The target was NocQ, from Actinomycetes: MSETAKTSRTARSSKLVSKVYNAAYKVGFSPWDLGPPMPELVALIEGPDRLAPGRALDLGCGTGGKSIYLAEHGWSVTGADIAPEALRRARKRAGDAGVDVEFVECDLVDIPAGALGGPYDFLLDFGCSHSLRDEAKARYAEGVAGVAAPGATLYLYAFTKGPLSVRPEEIDTAFAPHWDLVSAVPGSVRRTPDAGPMWYRMTRRAA

The starting nanobody, numbered sequentially along its chain: DVQLQASGGGSVQAGGSLRLSCVASQNVDRFASMGWYRQVPGSQRERVALIFIDGITYAGSVEGRFTISRDNAKNSIYLQMNNLKPEDSAVYYCRALSREGYWGQGTQVTVSS

Structure prediction before any mutation:
Amino acid sequence: MSETAKTSRTARSSKLVSKVYNAAYKVGFSPWDLGPPMPELVALIEGPDRLAPGRALDLGCGTGGKSIYLAEHGWSVTGADIAPEALRRARKRAGDAGVDVEFVECDLVDIPAGALGGPYDFLLDFGCSHSLRDEAKARYAEGVAGVAAPGATLYLYAFTKGPLSVRPEEIDTAFAPHWDLVSAVPGSVRRTPDAGPMWYRMTRRAA
Amino acid sequence: DVQLQASGGGSVQAGGSLRLSCVASQNVDRFASMGWYRQVPGSQRERVALIFIDGITYAGSVEGRFTISRDNAKNSIYLQMNNLKPEDSAVYYCRALSREGYWGQGTQVTVSS
């Protein structure tokens, strides 16, 4: 398959995935977006070695559950997602929870200049980038680095087994230009037991 | 407490070879990855090669010239460095990654033109 054809197919897949997610949100079907925060995230935000609150970016925030969680624990939060119906629901949930979160419609593979503000001290990717192919994943990693403060933490959750999986070496390849991988540990399973979930913690390199 | 002992550095002429070794104080199969980084004074450490359970990555500048390998029985990883260039001169660090990242002490590699 030619390089041009691969690039075109990747672009079409992103638009289709966005339309499918948004249609599912319109009918209230979002199993990927439900449930309490994972224990590993809770440890990072509330544990004895917790991060000091600052500015947080929730990448692929869905209906805002994790954005709201972070805001409830002292973070100044922006949630970004490509699905406008998810963001509509996220704004309502944040209002009902009594927290302020800025929700922004954004294609995270092609972040327009200034669209997300920043710089951010903490960035969360909970299953957002795992379906991206190599070139798109590299563009994502570079774009996210562009809104991250030097020394910022990126915390990324992804499966290593199954059709939407990503191998640890693929994460390293995509993120290594601007990110240092500082930990990689097995994660808790929410909905797909034996999917081999991993949490990756990365630090934004100073220029 | 993980300790990593790196060795095998030295001086060689351009085009030469060196083999680095790193011995871990614990079973190396406990880590999500192990590998080598290098640092030139005034710069940040840069990734050279990482080995995961089923995969290997290399920096583009060393691909085809360097080979990382792992020996679980000896709790060790190795970096075979062939066709060395002056720009490969650096302090090389072994790293093991799990819940935390652990660093070995550096070993100097110097490549003369």
């Amino acid at each position: 398959m030619s390089e041009t054809a691969k690039t075109s197919r990747t672009a079409r897949s992103s638009k289709l995935v966005s339309k499918v997610y948004n249609a599912a949100y319109k009918v209230g079907f979002s199993p990927w977006d439900l449930g309490p925060p994972m224990p590993e995230l809770v440890a990072l935000i509330e544990g004895p070695d917790r991060l000091a609150p600052g500015r947080a970016l929730d990448l692929g925030c869905g209906t805002g559950g994790k954005s709201i969680y972070l805001a409830e624990h002292g973070w100044s939060v922006t949630g970004a997602d490509i699905a406008p119906e998810a963001l509509r629901r996220a704004r309502k949930r944040a209002g009902d929870a009594g927290v302020d979160v800025e929700f922004v419609e954004c294609d995270l593979v092609d972040i327009p200049a200034g669209a997300l503000g920043g710089p951010y001290d903490f960035l969360l990717d909970f299953g957002c980038s795992h379906s991206l192919r190599d070139e798109a994943k590299a563009r994502y990693a570079e774009g996210v680095a562009g809104v991250a403060a030097p020394g910022a933490t990126l915390y990324l959750y992804a499966f290593t087994k199954g059709p939407l999986s990503v191998r640890p070496e693929e994460i390293d390849t995509a993120f290594a230009p601007h990110w240092d991988l500082v930990s990689a540990v097995p994660g808790s399973v929410r909905r797909t037991p034996d999917a081999g979930p991993m949490w990756y913690r990365m630090t934004r390199r100073a220029a | 407490d993980v300790q990593l002992q790196a060795s095998g550095g030295g001086s060689v002429q351009a085009g030469g070879s060196l083999r680095l070794s790193c011995v871990a104080s614990q079973n190396v199969d406990r880590f999500a990855s192990m590998g080598w980084y290098r640092q030139v004074p005034g710069s940040q450490r840069e990734r050279v090669a990482l080995i995961f359970i089923d995969g290997i990555t290399y920096a583009g500048s060393v691909e085809g010239r360097f080979t990382i390998s792992r020996d679980n029985a000896k709790n060790s990883i190795y970096l075979q460095m062939n066709n060395l260039k002056p720009e490969d001169s650096a302090v090389y660090y072994c790293r093991a990654l799990s819940r935390e990242g652990y660093w070995g002490q550096g070993t100097q590699v110097t490549v003369s033109s």

All structures and binding outcomes described here were computed, not measured.

The first design, D54T, was expected to enhance affinity greatly and became the incumbent. In the binder's CDR2, D54 had formed a salt bridge with target R167, whereas threonine hydrogen-bonded to target E169. An aspartate so near that glutamate may have paid for its salt bridge with repulsion, which a small, neutral hydrogen-bond donor would avoid.

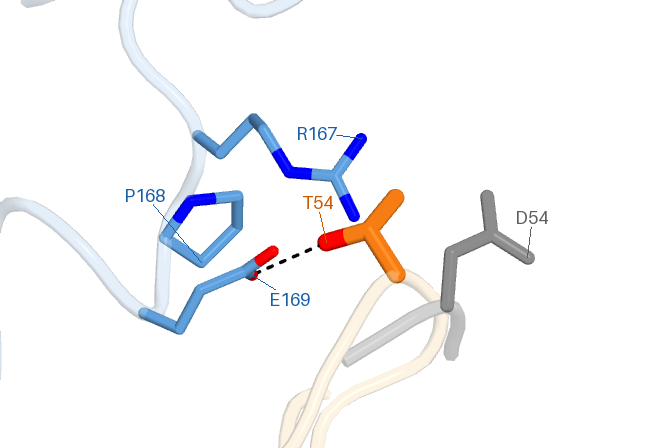
D54T beside target R167, P168 and E169, with the old side chain in gray, the new one in orange and target residues in blue. These views use one predicted model apiece and draw its polar contacts as dashes; some don't hold up in repeat predictions, and the text doesn't count them.

At the same position, T54Q came out far behind in the prediction. Threonine had bonded to target E169, but with glutamine the binder could not be placed reliably. Glutamine can also donate hydrogen bonds, so its greater length and flexibility may have been the problem. T54 stayed.

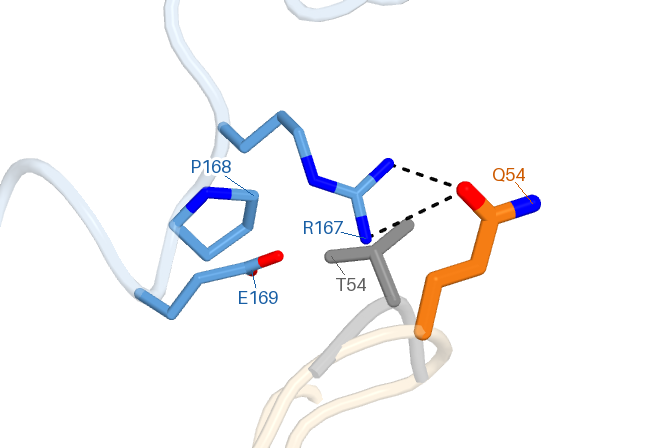
T54Q beside target R167, P168 and E169.

E100R, in CDR3, was computed to be favorable and was kept. Both side chains only grazed target V182 and S183, though elsewhere binder T54 gained packing against target R167. Swapping a negative charge for a positive one might suit a site with several acidic residues, but the local contacts did not explain the gain.

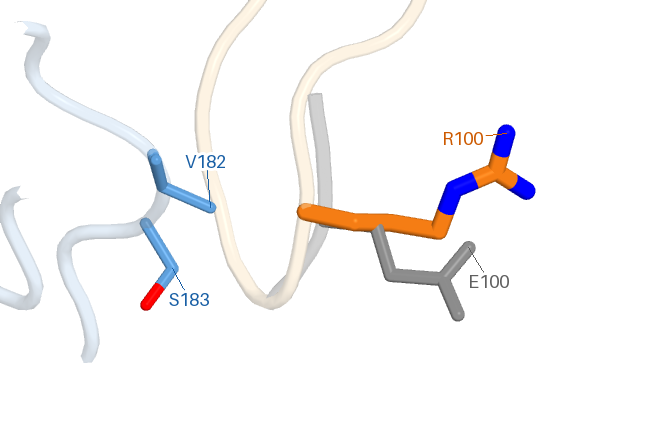
E100R with target V182 and S183.

L97I+R99S was superior by the score, and both changes were carried forward. Binder L97 had lain against L181, V182 and S183 on a target strand, and isoleucine retained L181 and S183. R99 had rested on target V185, while the smaller serine only brushed S183 through V185. In the binder's framework, Q44 gained a hydrogen bond to the backbone of target A206, and the backbone of R45 bonded to target R205. Meanwhile, T54 lost its packing on target R167, and G55 lost a backbone hydrogen bond to target E169. Neither change could be credited alone.

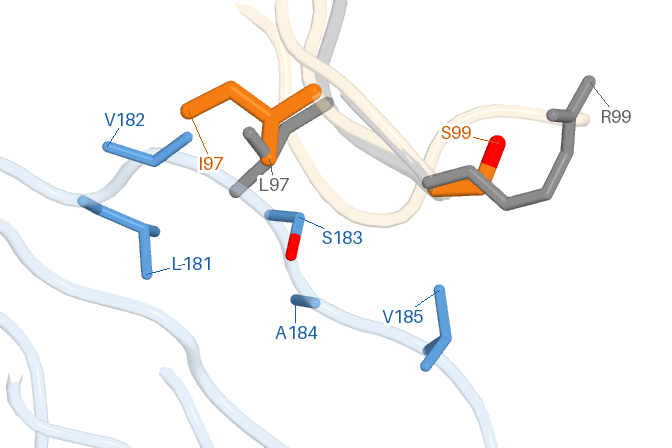
L97I+R99S along target L181 through V185.

Next, I56P+T57S+S98G+G101A came out ahead in the prediction and became the incumbent. In CDR2, proline stayed at the fringe of target E169, as isoleucine had. S57 preserved threonine's packing against target E169 and D172 and its hydrogen bond to D172, while also bonding to T173.

In CDR3, G98 and A101 maintained the backbone-to-backbone hydrogen bonds with target A184 and V182, respectively, and alanine added packing against V182. The backbones of G98 and S99 now bonded to target S183, and binder R95 gained a salt bridge with target D180. Glycine's flexibility may have helped the loop settle against the strand, though no change was tested separately.

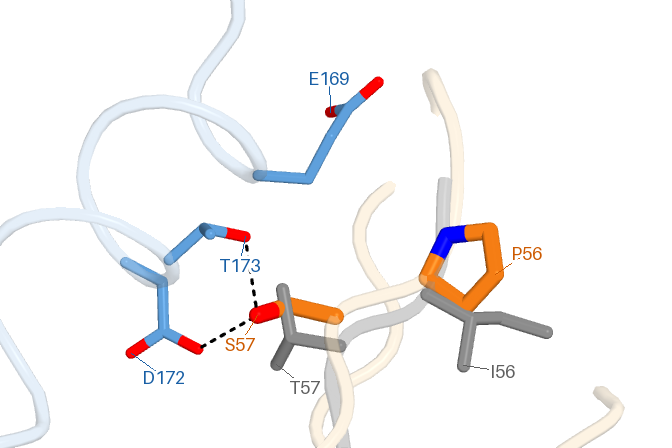
I56P and T57S near target E169, D172 and T173.

F52L+S57G+R95Y+S99R was computed to be strongly unfavorable and gave no dependable binding geometry. In the incumbent, F52 lay against target P168, E169, D172 and L181, S57 bonded to target D172 and T173, and R95 paired with target D180. The design removed an aromatic ring, a hydroxyl and a charge from those positions, and enlarged S99, whose backbone had bonded to target S183. Any of these could have mattered.

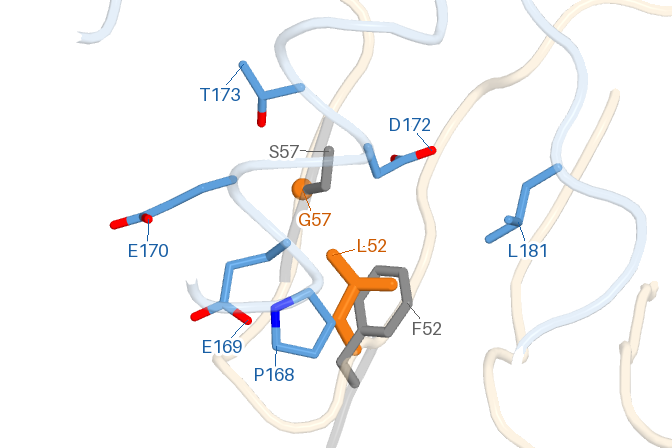
F52L and S57G laid onto the earlier design's pose, near target P168, E169, D172, T173 and L181.

L50F+T54L+G55H+I97Y was far inferior by the score, and its placement on NocQ was uncertain. Binder L50 had only skimmed target D172 and L181, as G55 had skimmed target E169. Leucine could not reproduce T54's side-chain hydrogen bond to E169, and tyrosine put a large ring where I97 had fitted against target L181 and S183. Every change added bulk, making crowding a plausible cause.

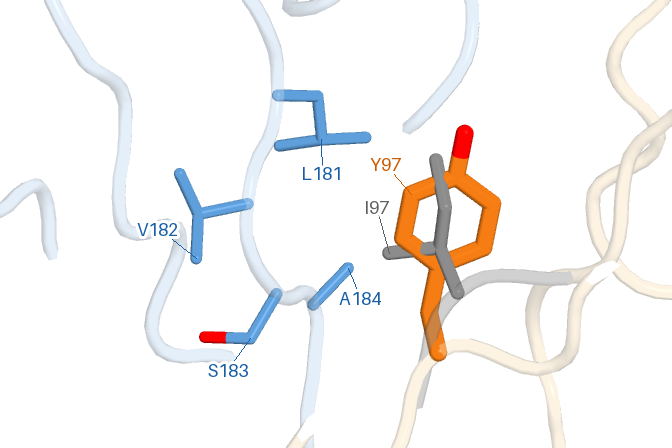
I97Y beside target L181 through A184.

S57D+R95K+G98L+S99H was expected to reduce affinity sharply. No reliable complex emerged, leaving only the old contacts as clues. Aspartate brought a negative charge to where S57 had met the target's acidic E169 and D172. Lysine kept R95's charge but not the guanidinium group suited to engaging target D180 and L181. Leucine and histidine enlarged the stretch of CDR3 whose backbone had bonded to target S183 and A184.

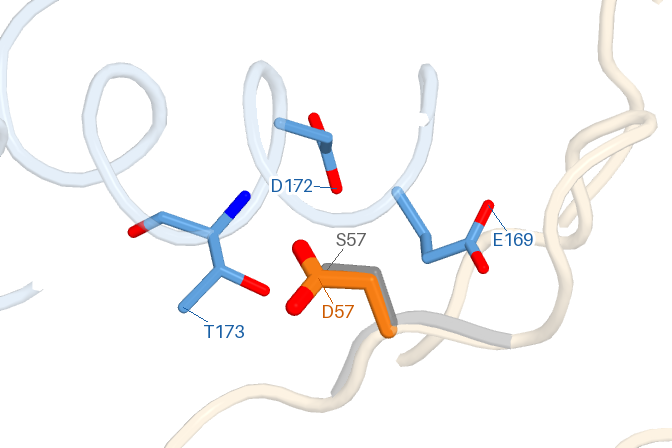
S57D laid onto the earlier design's pose, with target E169, D172 and T173.

The single change G55Y came out far behind in the prediction. Glycine had made little contact with target E169, whereas tyrosine packed against both R167 and E169. However, binder T54 lost its hydrogen bond to E169, S57 lost its packing on that residue, and Q44 lost its bond to the backbone of target A206. The ring apparently made its own contacts at the expense of more useful ones.

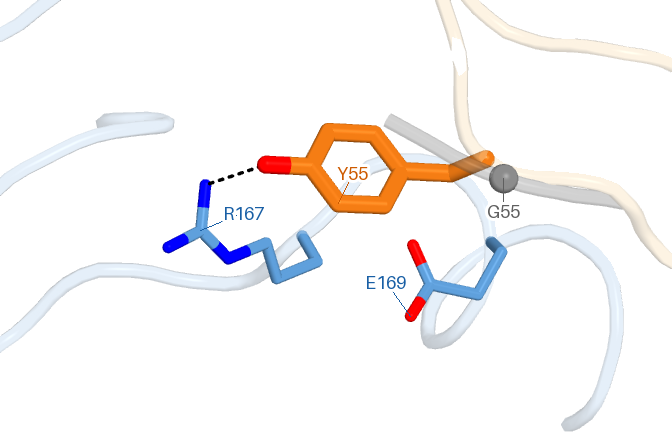
G55Y with target R167 and E169.

With R100Y, predicted affinity was essentially unchanged, and the incumbent kept its arginine. R100 had lightly touched target V182 and S183, and tyrosine grazed only V182. That a neutral residue did about as well suggested that the earlier gain at this position owed more to removing glutamate than to adding a positive charge.

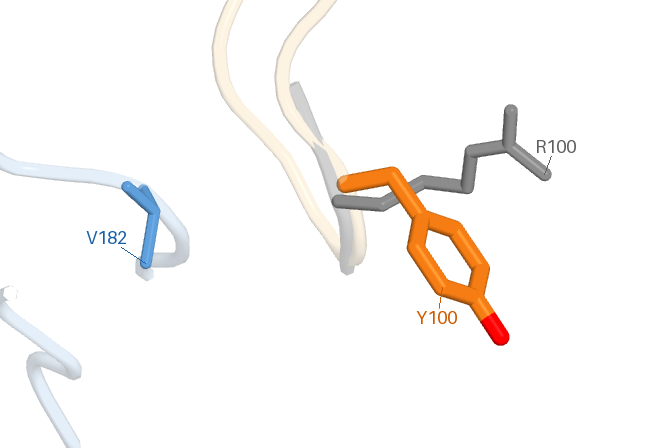
R100Y next to target V182.

S57T+I97G+S99R+R100K was computed to be highly unfavorable, with no trustworthy pose. T57 and R99 had both appeared in earlier incumbents, and lysine conserved the charge at the peripheral position 100. That made I97G the natural suspect, since it deleted the side chain lying against target L181 and S183, although this design did not isolate it.

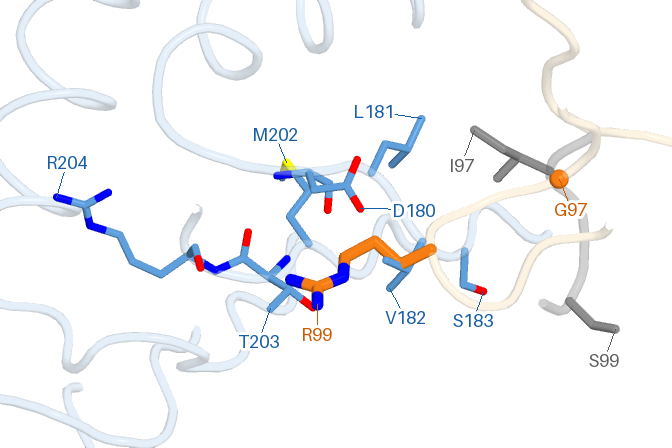
I97G and S99R laid onto the earlier design's pose, near target D180 through S183.

By the score, P56D+S57D+R100L+A101L was far inferior, and the binder found no well-defined position. The aspartates replaced neutral residues near the acidic target helix carrying E169 and D172, inviting repulsion. R100 had made only slight contact, but A101 had sat directly against target V182, where leucine might not fit without disturbing the backbone hydrogen bond.

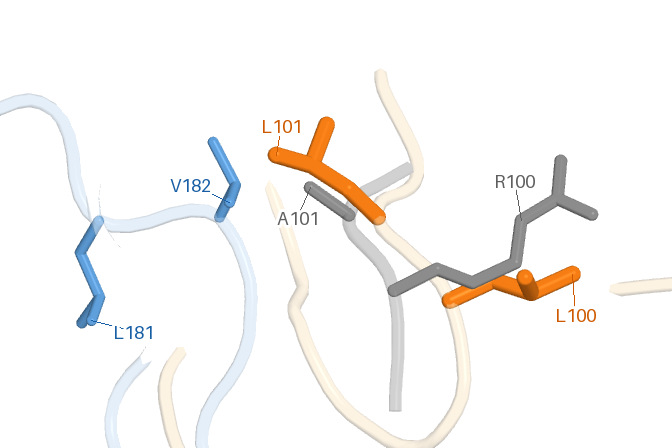
R100L and A101L laid onto the earlier design's pose, beside target L181 and V182.

On its own, R95Y was expected to reduce affinity substantially. Tyrosine still hydrogen-bonded to the backbone of target L181, but the salt bridge with target D180 disappeared. Binder Y37 picked up a hydrogen bond to D180, and I97 gained packing on target A184, yet these did not compensate. The charge pairing therefore seemed to be an important part of arginine's contribution.

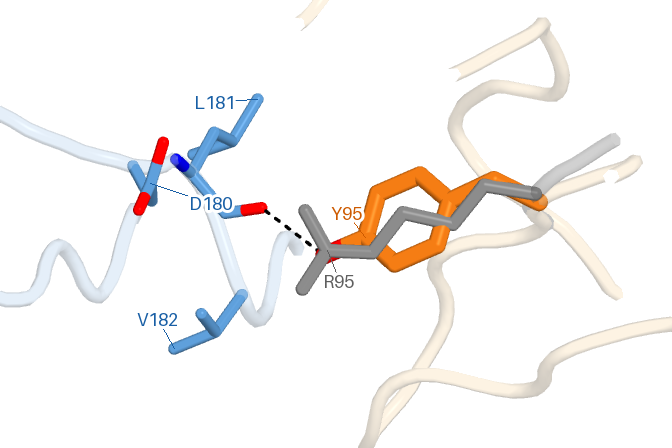
R95Y with target D180, L181 and V182.

S57L+A101V fell far behind in the prediction and yielded no convincing complex. Leucine lacked the hydroxyl that S57 had offered to target D172 and T173, while valine put a branched side chain where A101 had nestled against target V182. Lost hydrogen bonds, crowding or both could have been responsible.

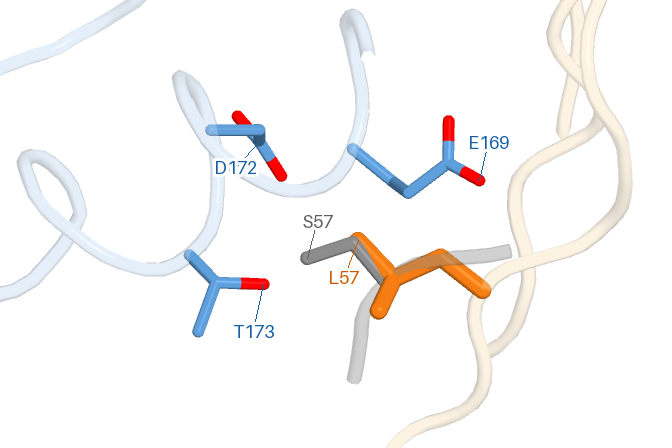
S57L near target E169, D172 and T173.

A32T+F52L+G98R+S99A was computed to be very unfavorable, again without a reliable pose. Threonine enlarged A32, the CDR1 residue resting on target A184, and leucine replaced the F52 ring that had reached from the target helix to L181. Arginine removed glycine's backbone freedom beside target S183 and A184. Alanine could in principle have kept S99's backbone bond to S183, but the individual effects could not be separated.

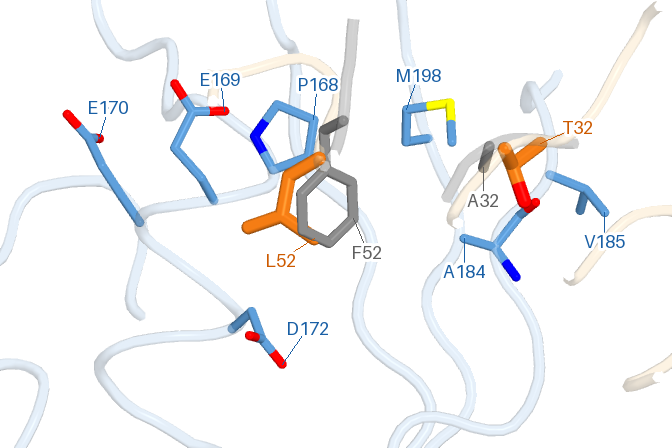
A32T and F52L laid onto the earlier design's pose, near target P168, E169, D172 and A184.

The best design overall carried D54T+I56P+T57S+L97I+S98G+R99S+E100R+G101A. It had a confidently modelled interface and came out far ahead of the starting nanobody in the prediction.

Its sequence was: DVQLQASGGGSVQAGGSLRLSCVASQNVDRFASMGWYRQVPGSQRERVALIFITGPSYAGSVEGRFTISRDNAKNSIYLQMNNLKPEDSAVYYCRAIGSRAYWGQGTQVTVSS

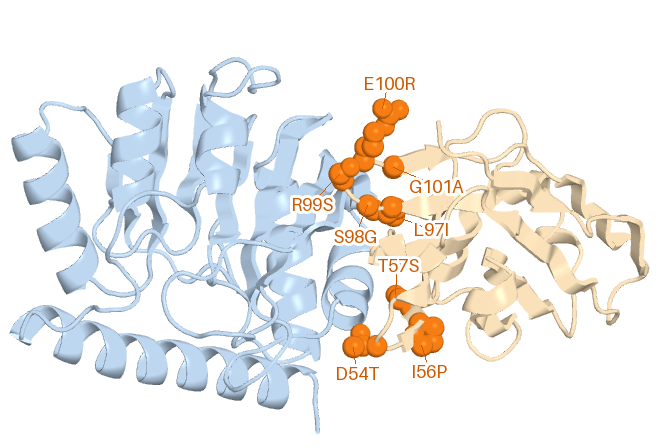
The whole final complex, with NocQ in pale blue, the binder in pale orange and side chains that differ from the start as orange spheres.

The predictions favored a binder that engaged both an acidic helix and the neighboring strand of NocQ. At the helix, they favored small hydroxyl-bearing side chains, with T54 bonding to target E169 and S57 to target D172 and T173. Alongside them, the binder's aromatic F52 supplied packing, and framework R47 formed a salt bridge with target D172.

Along the strand, they favored arginine at 95 opposite target D180, an aliphatic side chain at 97 against target L181, and small residues at 98, 99 and 101, where the binder's backbone bonded to target V182 through A184. Binder A32 and Q44 added contacts with target A184 and A206, while position 100 accepted arginine or tyrosine.

The clearest things to avoid, each isolated by a single change, were aspartate or glutamine at 54, tyrosine at 55 or 95, and glutamate at 100. Less directly, the combined changes argued against placing acidic residues near the helix, giving up the F52 ring or the I97 side chain, and adding bulk where CDR3 ran closest to the strand.